An isoleucine at the end of a helix, just ahead of a tyrosine-bearing loop, marked the site studied on a RES domain-containing protein from Streptococcus. Nearby lay a helical surface of leucines and lysines, and a loop carrying aspartates. The starting design was a 79-residue minibinder. Every structure and outcome below was computed, and none was tested by experiment.

Target sequence: MGDTQIPLYHCNHESVTSELMKGKLVISQHPNDDSWGGRGMYFWDNLGNARYWSKQKCGETKIVRCVVNFNFDDDILDLTDYYIESKFAKLLSLTGDFIKDKPIGKKIDYLCKNIGYKIVRFFGEYEQTPQTDLINDTNIPNKLTNKVKIIYCVKNNNLIISDFKEFEVKEL

Starting binder sequence: SFMTEEQAIEFAELQNDLGPKKKVRVMLILRKQKLPKSIQKKIGERVFADYPDLLEKFMKAVDEGIDNDEDFDELFGFD

The two are predicted to dock like this:
Amino acid sequence: MGDTQIPLYHCNHESVTSELMKGKLVISQHPNDDSWGGRGMYFWDNLGNARYWSKQKCGETKIVRCVVNFNFDDDILDLTDYYIESKFAKLLSLTGDFIKDKPIGKKIDYLCKNIGYKIVRFFGEYEQTPQTDLINDTNIPNKLTNKVKIIYCVKNNNLIISDFKEFEVKEL
Amino acid sequence: SFMTEEQAIEFAELQNDLGPKKKVRVMLILRKQKLPKSIQKKIGERVFADYPDLLEKFMKAVDEGIDNDEDFDELFGFD
Repeated sequence: MGDTQIPLYHCNHESVTSELMKGKLVISQHPNDDSWGGRGMYFWDNLGNARYWSKQKCGETKIVRCVVNFNFDDDILDLTDYYIESKFAKLLSLTGDFIKDKPIGKKIDYLCKNIGYKIVRFFGEYEQTPQTDLINDTNIPNKLTNKVKIIYCVKNNNLIISDFKEFEVKEL
Repeated sequence: SFMTEEQAIEFAELQNDLGPKKKVRVMLILRKQKLPKSIQKKIGERVFADYPDLLEKFMKAVDEGIDNDEDFDELFGFD
């Protein structure tokens, strides 16, 4: 059993969410993943972000929360940690001439495959996130943003997942 | 392109906080580079300073030209 347990939220069509409810991770490979964490199954870290972005998909979607279990020192490539990101950027610059011009998703896939990471965490930029009167208050400037999201990409089926719960996407 | 001696030292130091299994995986990446054996051995000595059994296996890999996943996994006993 790993030392880290985190509830994560996956939004997809029922064909995928029904498999996840049975404890099966559906590892996917899409061309757009090259601009993100590479090959894997993507999770939000909170229900609200999952619900908001479920409305951007065609057709009916559902949300599954599950607890993902992993060893923090061994299993996660944590690109939200500046020193970890900087370390692997330098490592690739020293050894990765054939990879240096590849999209970030290919670089992450390369690192995870070769070094043995099972899950990746990173910040995603979502400029289209609607402004709010709280964070985007034009009367009183602040240093907050709702346009950066924490995203997890699970790279393979070797992680322990449990505590499944399904949520419907309801119209307001 | 060839790694300089300064870059080789930096490459070794980037691994200081990695566990021994991850050190082995990173050093396989190094084995796939076209670097002089002496440079690879100097890096190995720094990386595996606390792991003499792994250092011995890495030195064998350099001397015997082992640079692929299957042979490396067999040498280090990874399943």

In the starting model, the binder's first helix lay along target Lys87, Lys90, Leu91, Leu94 and Thr95, while its second reached target Asp74, Leu91, Thr95, Asn114, Ile115 and Tyr117. All mutations were made in the binder, and each variant was compared with the parent sequence, the best design at that point.

## Variant 1: position 7

The mutation p.Gln7Glu was predicted to preserve affinity for the target. In the first helix, glutamate rested against target Leu94 as glutamine had, suggesting that their shared carbon stem mattered more than the charge at the tip. The parent sequence was retained.

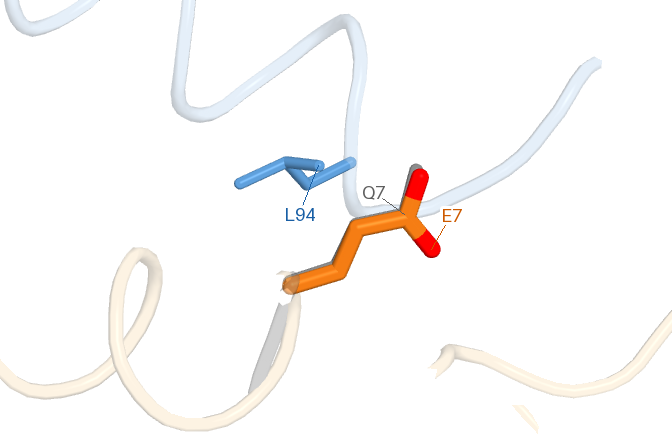
Binder mutation p.Gln7Glu beside target Leu94, with the old side chain in gray, the new one in orange and the target in blue. Each close-up shows one of several predicted models, with close polar atoms joined by dashes; only those that persist from model to model count as bonds in the text.

## Variant 2: positions 10 and 14

Within the first helix, p.Glu10Leu/p.Leu14Asn disfavored modelled binding and was not kept. Leucine at position 10 lost glutamate's contact and salt bridge with target Lys90. Asparagine at 14 still touched target Lys87 but no longer Lys90 or Leu91, plausibly because a polar amide suits this hydrocarbon surface poorly. Neighbouring contacts also shifted, and neither mutation could be blamed alone.

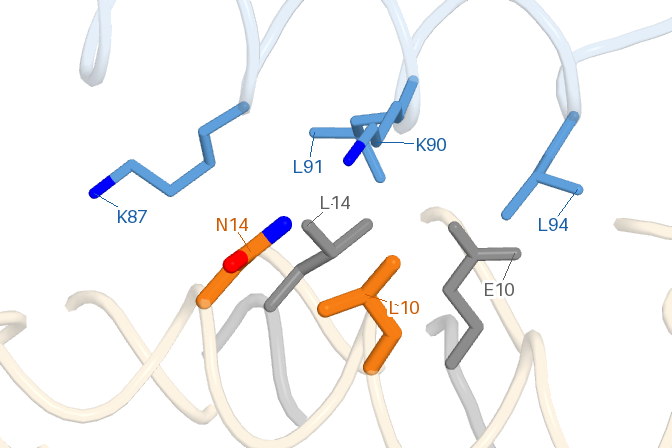
Binder mutations p.Glu10Leu/p.Leu14Asn with target Lys87, Lys90, Leu91 and Leu94.

## Variant 3: positions 11 and 26

With p.Phe11Leu/p.Val26Ser, binding was expected to decrease relative to the parent sequence, which stayed in place. Binder Phe11 had covered target Leu94 and Thr95, and Val26, in the second helix, had met target Leu91 and Ile115. The variant could not be placed reliably, so a loss of hydrophobic cover from the smaller side chains remained an inference.

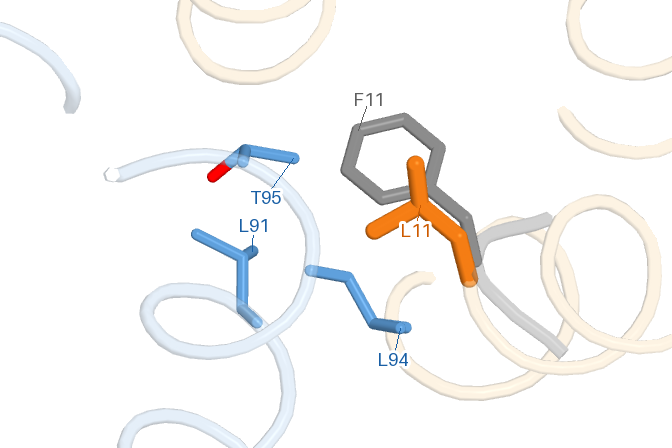
Binder mutation p.Phe11Leu with target Leu91, Leu94 and Thr95.

## Variant 4: position 22

The p.Lys22Phe variant was predicted to be a much weaker binder and was discarded. In the second helix, lysine had lain against target Asp74, Ile115 and Tyr117, hydrogen bonding to the backbone of Asp74 and Ile115. No dependable complex emerged with phenylalanine, whose broad, rigid ring may not have fitted the space occupied by a slender chain.

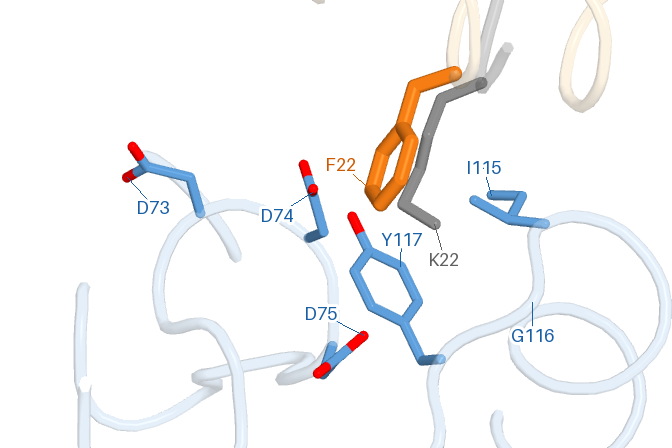
Binder mutation p.Lys22Phe among target Asp73, Asp74, Asp75, Ile115, Gly116 and Tyr117.

## Variant 5: position 1

Following p.Ser1Ala, computed affinity stayed put. The terminal serine had hydrogen bonded to target Asp97, whereas alanine made no lasting contact. A bond at an exposed chain end was probably worth little, and the parent sequence was unchanged.

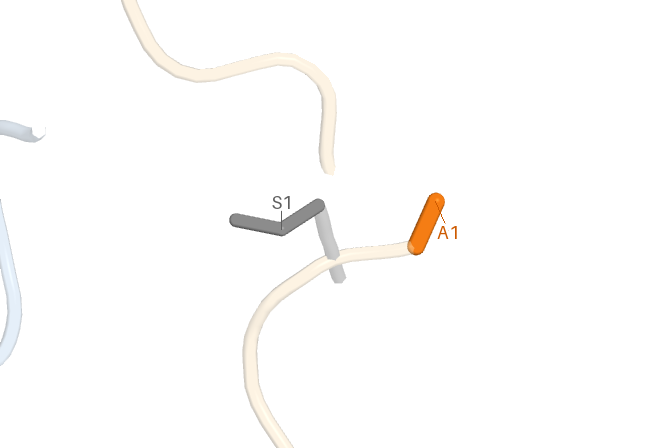
Binder mutation p.Ser1Ala, with the old binder laid onto the new pose and no target residue close enough to be drawn.

## Variant 6: positions 7 and 22

Under p.Gln7Trp/p.Lys22Tyr, predicted affinity fell sharply, and the pair was dropped. Aromatic rings replaced the glutamine beside target Leu94 and the lysine beside target Asp74, Ile115 and Tyr117, and the binding geometry became uncertain. The result echoed phenylalanine at 22, although tryptophan may also have contributed.

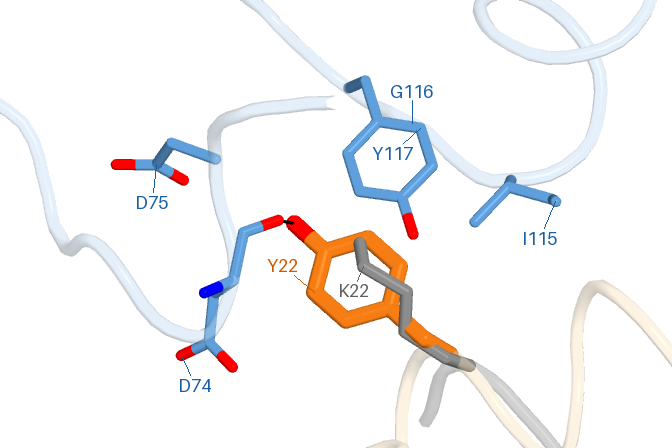
Binder mutation p.Lys22Tyr with target Asp74, Asp75, Ile115, Gly116 and Tyr117.

## Variant 7: positions 7, 10, 11 and 22

The combination p.Gln7Glu/p.Glu10Asp/p.Phe11His/p.Lys22Glu was predicted to reduce affinity greatly and was set aside. Without a trustworthy complex, its causes could only be inferred. Glutamate at 7 had been neutral alone, but aspartate shortened the reach toward target Lys90, histidine brought polarity to target Leu94, and glutamate at 22 risked repulsion from target Asp74.

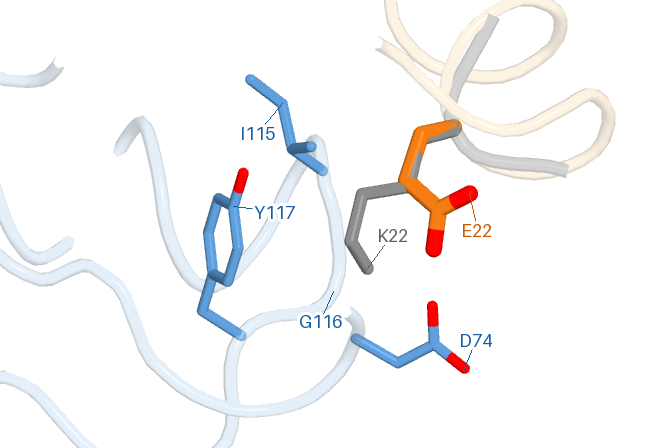
Binder mutation p.Lys22Glu, laid onto the earlier design's pose, with target Asp74, Ile115, Gly116 and Tyr117.

## Variant 8: positions 3, 14, 25 and 32

Together, p.Met3Leu/p.Leu14Pro/p.Arg25Glu/p.Lys32Leu strongly disfavored modelled binding and were not adopted. Binder Met3 had touched target Leu94, Arg25 had leaned on target Ile115, and Lys32 had grazed target Asn114. The new contacts could not be established. Proline was a plausible culprit, since it removed the leucine spanning target Lys87, Lys90 and Leu91 and tends to distort helices, but its effect was not isolated.

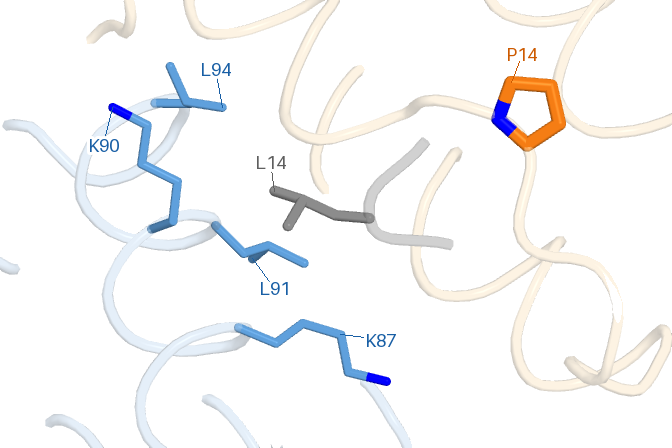
Binder mutation p.Leu14Pro, laid onto the earlier design's pose, with target Lys87, Lys90, Leu91 and Leu94.

## Variant 9: position 10

Once p.Glu10Gln was introduced, binding was expected to stay level with the parent sequence, which was retained. Glutamine gave up the salt bridge but still lay against target Lys90. A long polar side chain therefore seemed sufficient, even without a charge.

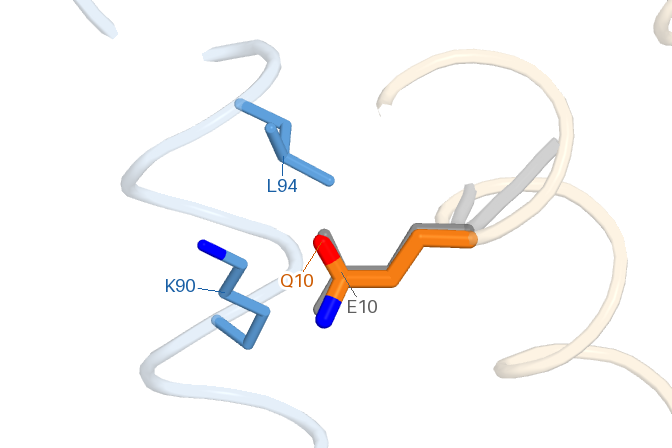
Binder mutation p.Glu10Gln with target Lys90 and Leu94.

## Variant 10: position 19

The p.Gly19Ser variant was a stronger binder in the prediction and became the parent sequence. Glycine, in the loop between the first two helices, had made no persistent contact, whereas serine hydrogen bonded to target Asp74. The gain may have come from that bond, from a less flexible loop, or from both.

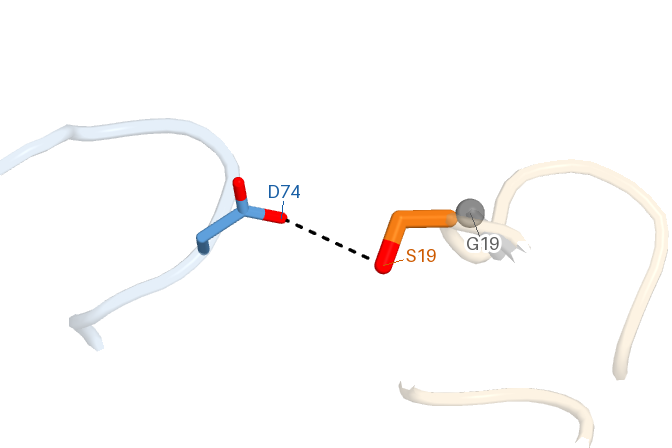
Binder mutation p.Gly19Ser beside target Asp74.

## Variant 11: position 32

With p.Lys32Glu, affinity was judged likely to decrease, so lysine was kept. This second-helix residue sat at the rim, where lysine had brushed target Asn114 and glutamate brushed target Tyr110. Such marginal contacts did not explain the loss, though the charge reversal may have mattered.

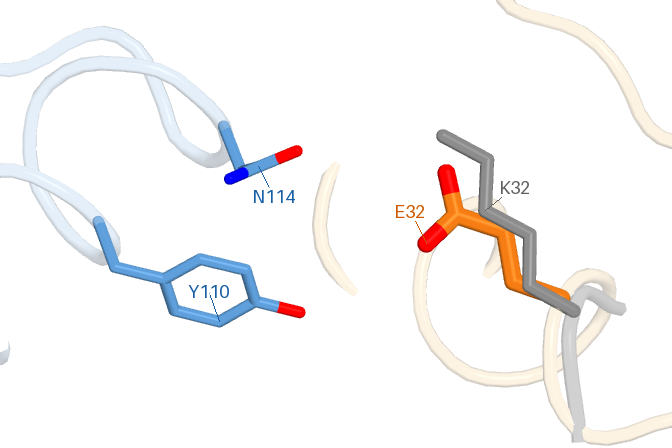
Binder mutation p.Lys32Glu with target Tyr110 and Asn114.

## Variant 12: positions 10 and 29

Under p.Glu10Asn/p.Ile29Met, computed affinity went down, and neither mutation was carried forward. The shorter asparagine hardly reached target Lys90. In the second helix, methionine kept isoleucine's contact with target Asn114 but exchanged Thr95 for Tyr110 and Ile115, while binder Val26 lost target Leu91. The new contacts apparently did not repay those lost.

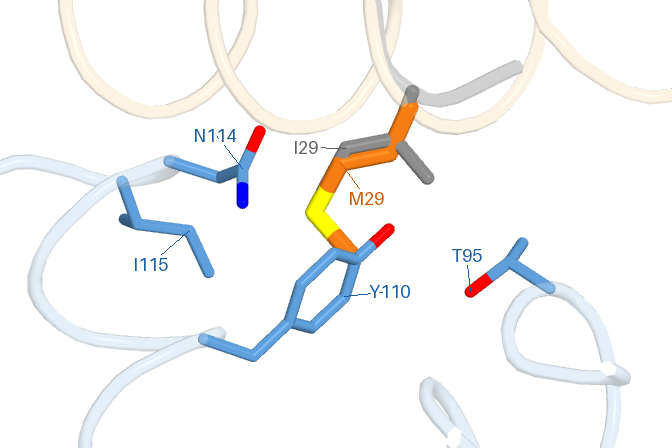
Binder mutation p.Ile29Met with target Thr95, Tyr110, Asn114 and Ile115.

## Variant 13: positions 11, 26, 29 and 33

The set p.Phe11Tyr/p.Val26Glu/p.Ile29Val/p.Gln33Arg was predicted to reduce affinity severely and was discarded. The original residues had together covered target Leu91, Leu94, Thr95, Asn114 and Ile115, and the variant found no convincing placement. Burying a glutamate between target Leu91 and Ile115 would probably be costly, but the other mutations could have shared the blame.

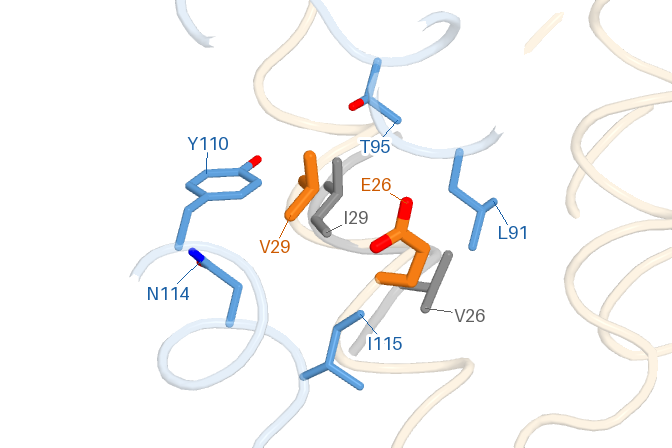
Binder mutations p.Val26Glu/p.Ile29Val with target Leu91, Thr95, Tyr110, Asn114 and Ile115.

## Variant 14: position 33

In the second helix, p.Gln33Met favored modelled binding and entered the parent sequence. Methionine stayed against target Thr95 but could not reproduce glutamine's hydrogen bond to its backbone, and binder Phe11 lost touch with target Leu91. The gain despite these losses suggested that a nonpolar side chain suited this edge of the hydrophobic patch.

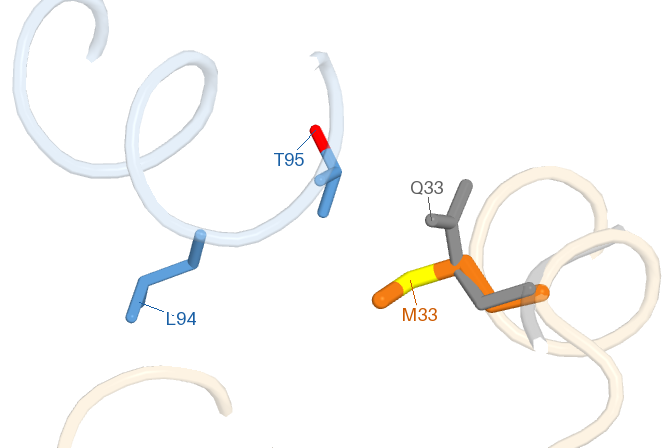
Binder mutation p.Gln33Met with target Leu94 and Thr95.

## Variant 15: position 14

After p.Leu14Ala, binding was expected to fall far below that of the parent sequence, so leucine remained. Alanine touched target Lys87 and formed a backbone hydrogen bond with it, but reached neither Lys90 nor Leu91. Binder Phe11 and Ile29 picked up target Leu91, while Gln7 and Glu10 lost contact with their partners. This single mutation implied that hydrophobic bulk at 14 helped seat the first helix.

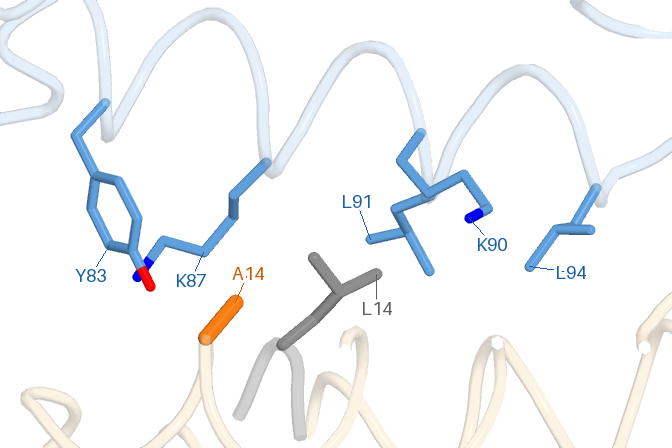
Binder mutation p.Leu14Ala with target Tyr83, Lys87, Lys90, Leu91 and Leu94.

## Variant 16: position 18

The p.Leu18Val variant was computed to be a far weaker binder and was not kept. The loop leucine had only skimmed target Lys87 and Tyr117, yet valine left the complex poorly defined. Those light contacts did not account for the result; branching close to the backbone may have disturbed the loop.

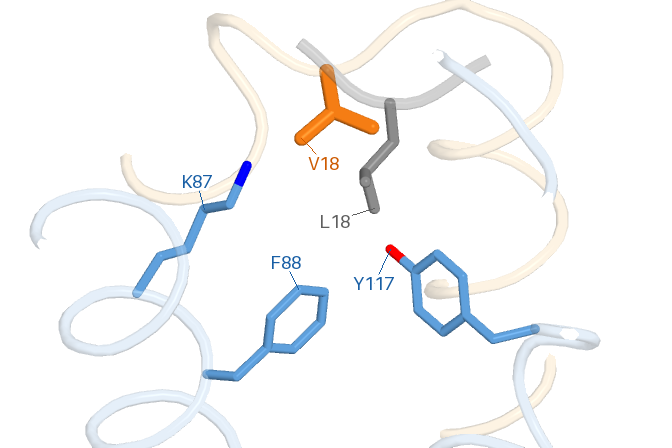
Binder mutation p.Leu18Val with target Lys87, Phe88 and Tyr117.

## Variant 17: positions 2 and 9

Given p.Phe2Thr/p.Ile9Asp, affinity was judged likely to increase, and both mutations joined the parent sequence. Neither position, in the terminal loop and first helix respectively, engaged the target consistently before or after. Target Leu91 gained binder Phe11 and lost Val26, which offered no clear explanation. The polar replacements may have acted through the binder's own structure.

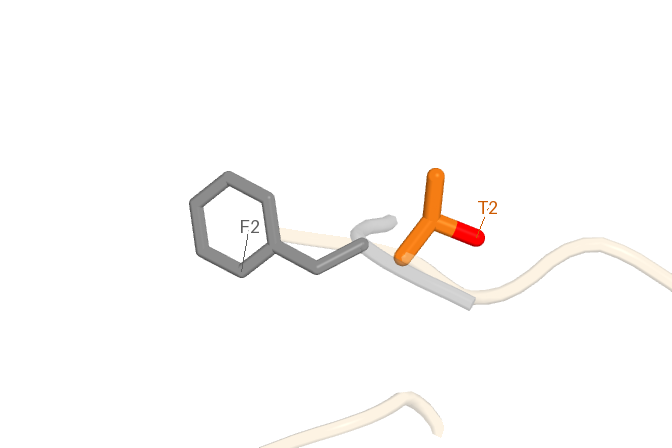
Binder mutation p.Phe2Thr, with no target residue close enough to be drawn.

## Variant 18: positions 14, 19, 22 and 25

Under p.Leu14Ile/p.Ser19Pro/p.Lys22Val/p.Arg25Lys, predicted affinity went up, and the whole set was adopted. Isoleucine preserved the contacts with target Lys87, Lys90 and Leu91 and added a backbone hydrogen bond to Lys87. Proline traded serine's bond to target Asp74 for contact with Asp73. Valine retained target Ile115 and Tyr117 without lysine's hydrogen bonds, and lysine at 25 stayed on target Ile115 while losing arginine's bond to the Asn114 backbone.

Nearby, binder Asn16 formed a backbone hydrogen bond with target Lys87, Leu18 settled against that same lysine, and Lys21 met target Asp74. A stiffer loop and a compact residue at 22 may have allowed a closer fit, although no mutation could be credited individually.

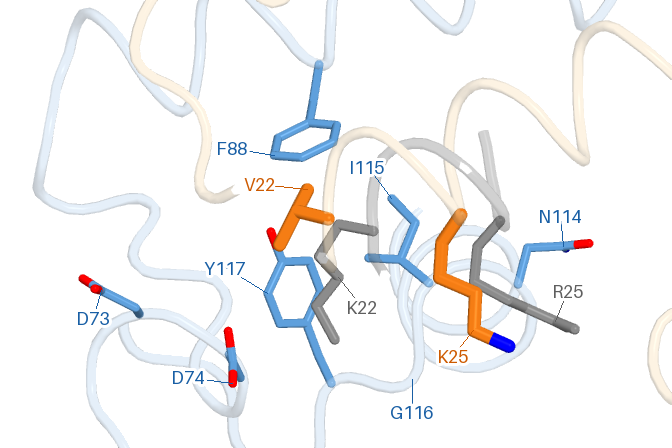
Binder mutations p.Lys22Val/p.Arg25Lys with target Asp73, Asp74, Phe88, Asn114, Ile115, Gly116 and Tyr117.

## The resulting design and its site

Variant 18 was the best design overall, with a confidently modelled interface and predicted binding far better than at the start. It carried p.Phe2Thr/p.Ile9Asp/p.Leu14Ile/p.Gly19Pro/p.Lys22Val/p.Arg25Lys/p.Gln33Met.

Final binder sequence: STMTEEQADEFAEIQNDLPPKVKVKVMLILRKMKLPKSIQKKIGERVFADYPDLLEKFMKAVDEGIDNDEDFDELFGFD

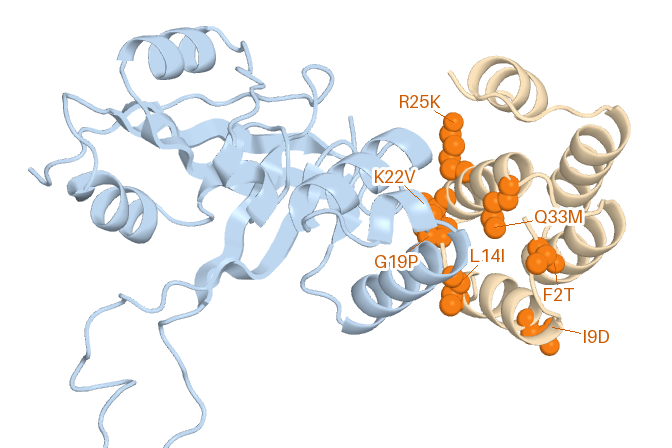
The final complex, with the target in pale blue, the binder in pale orange and side chains that differ from the start as orange spheres.

The predictions favored hydrophobic cover over target Leu91, Leu94, Thr95 and Ile115. Binder position 14 called for a substantial aliphatic residue, leucine or isoleucine, and position 33 preferred methionine to glutamine. Phe11, Val26 and Ile29 completed this surface, although they were only ever changed alongside other positions. Beside target Ile115 and Tyr117, position 22 accepted lysine or, with accompanying mutations, valine.

Around this core, the models favored a long polar residue at binder position 10 facing target Lys90, leucine at 18, and serine or proline at 19 near the target's aspartate loop. Polar residues at 2 and 9 helped as a pair. Several individual hydrogen bonds, and the salt bridge to target Lys90, appeared dispensable.

The clearest predicted liabilities were alanine at binder position 14, valine at 18, an aromatic ring at 22 and glutamate at 32. Combined mutations also argued, less directly, against asparagine or proline at 14, glutamate at 22, and polar or charged residues at 26.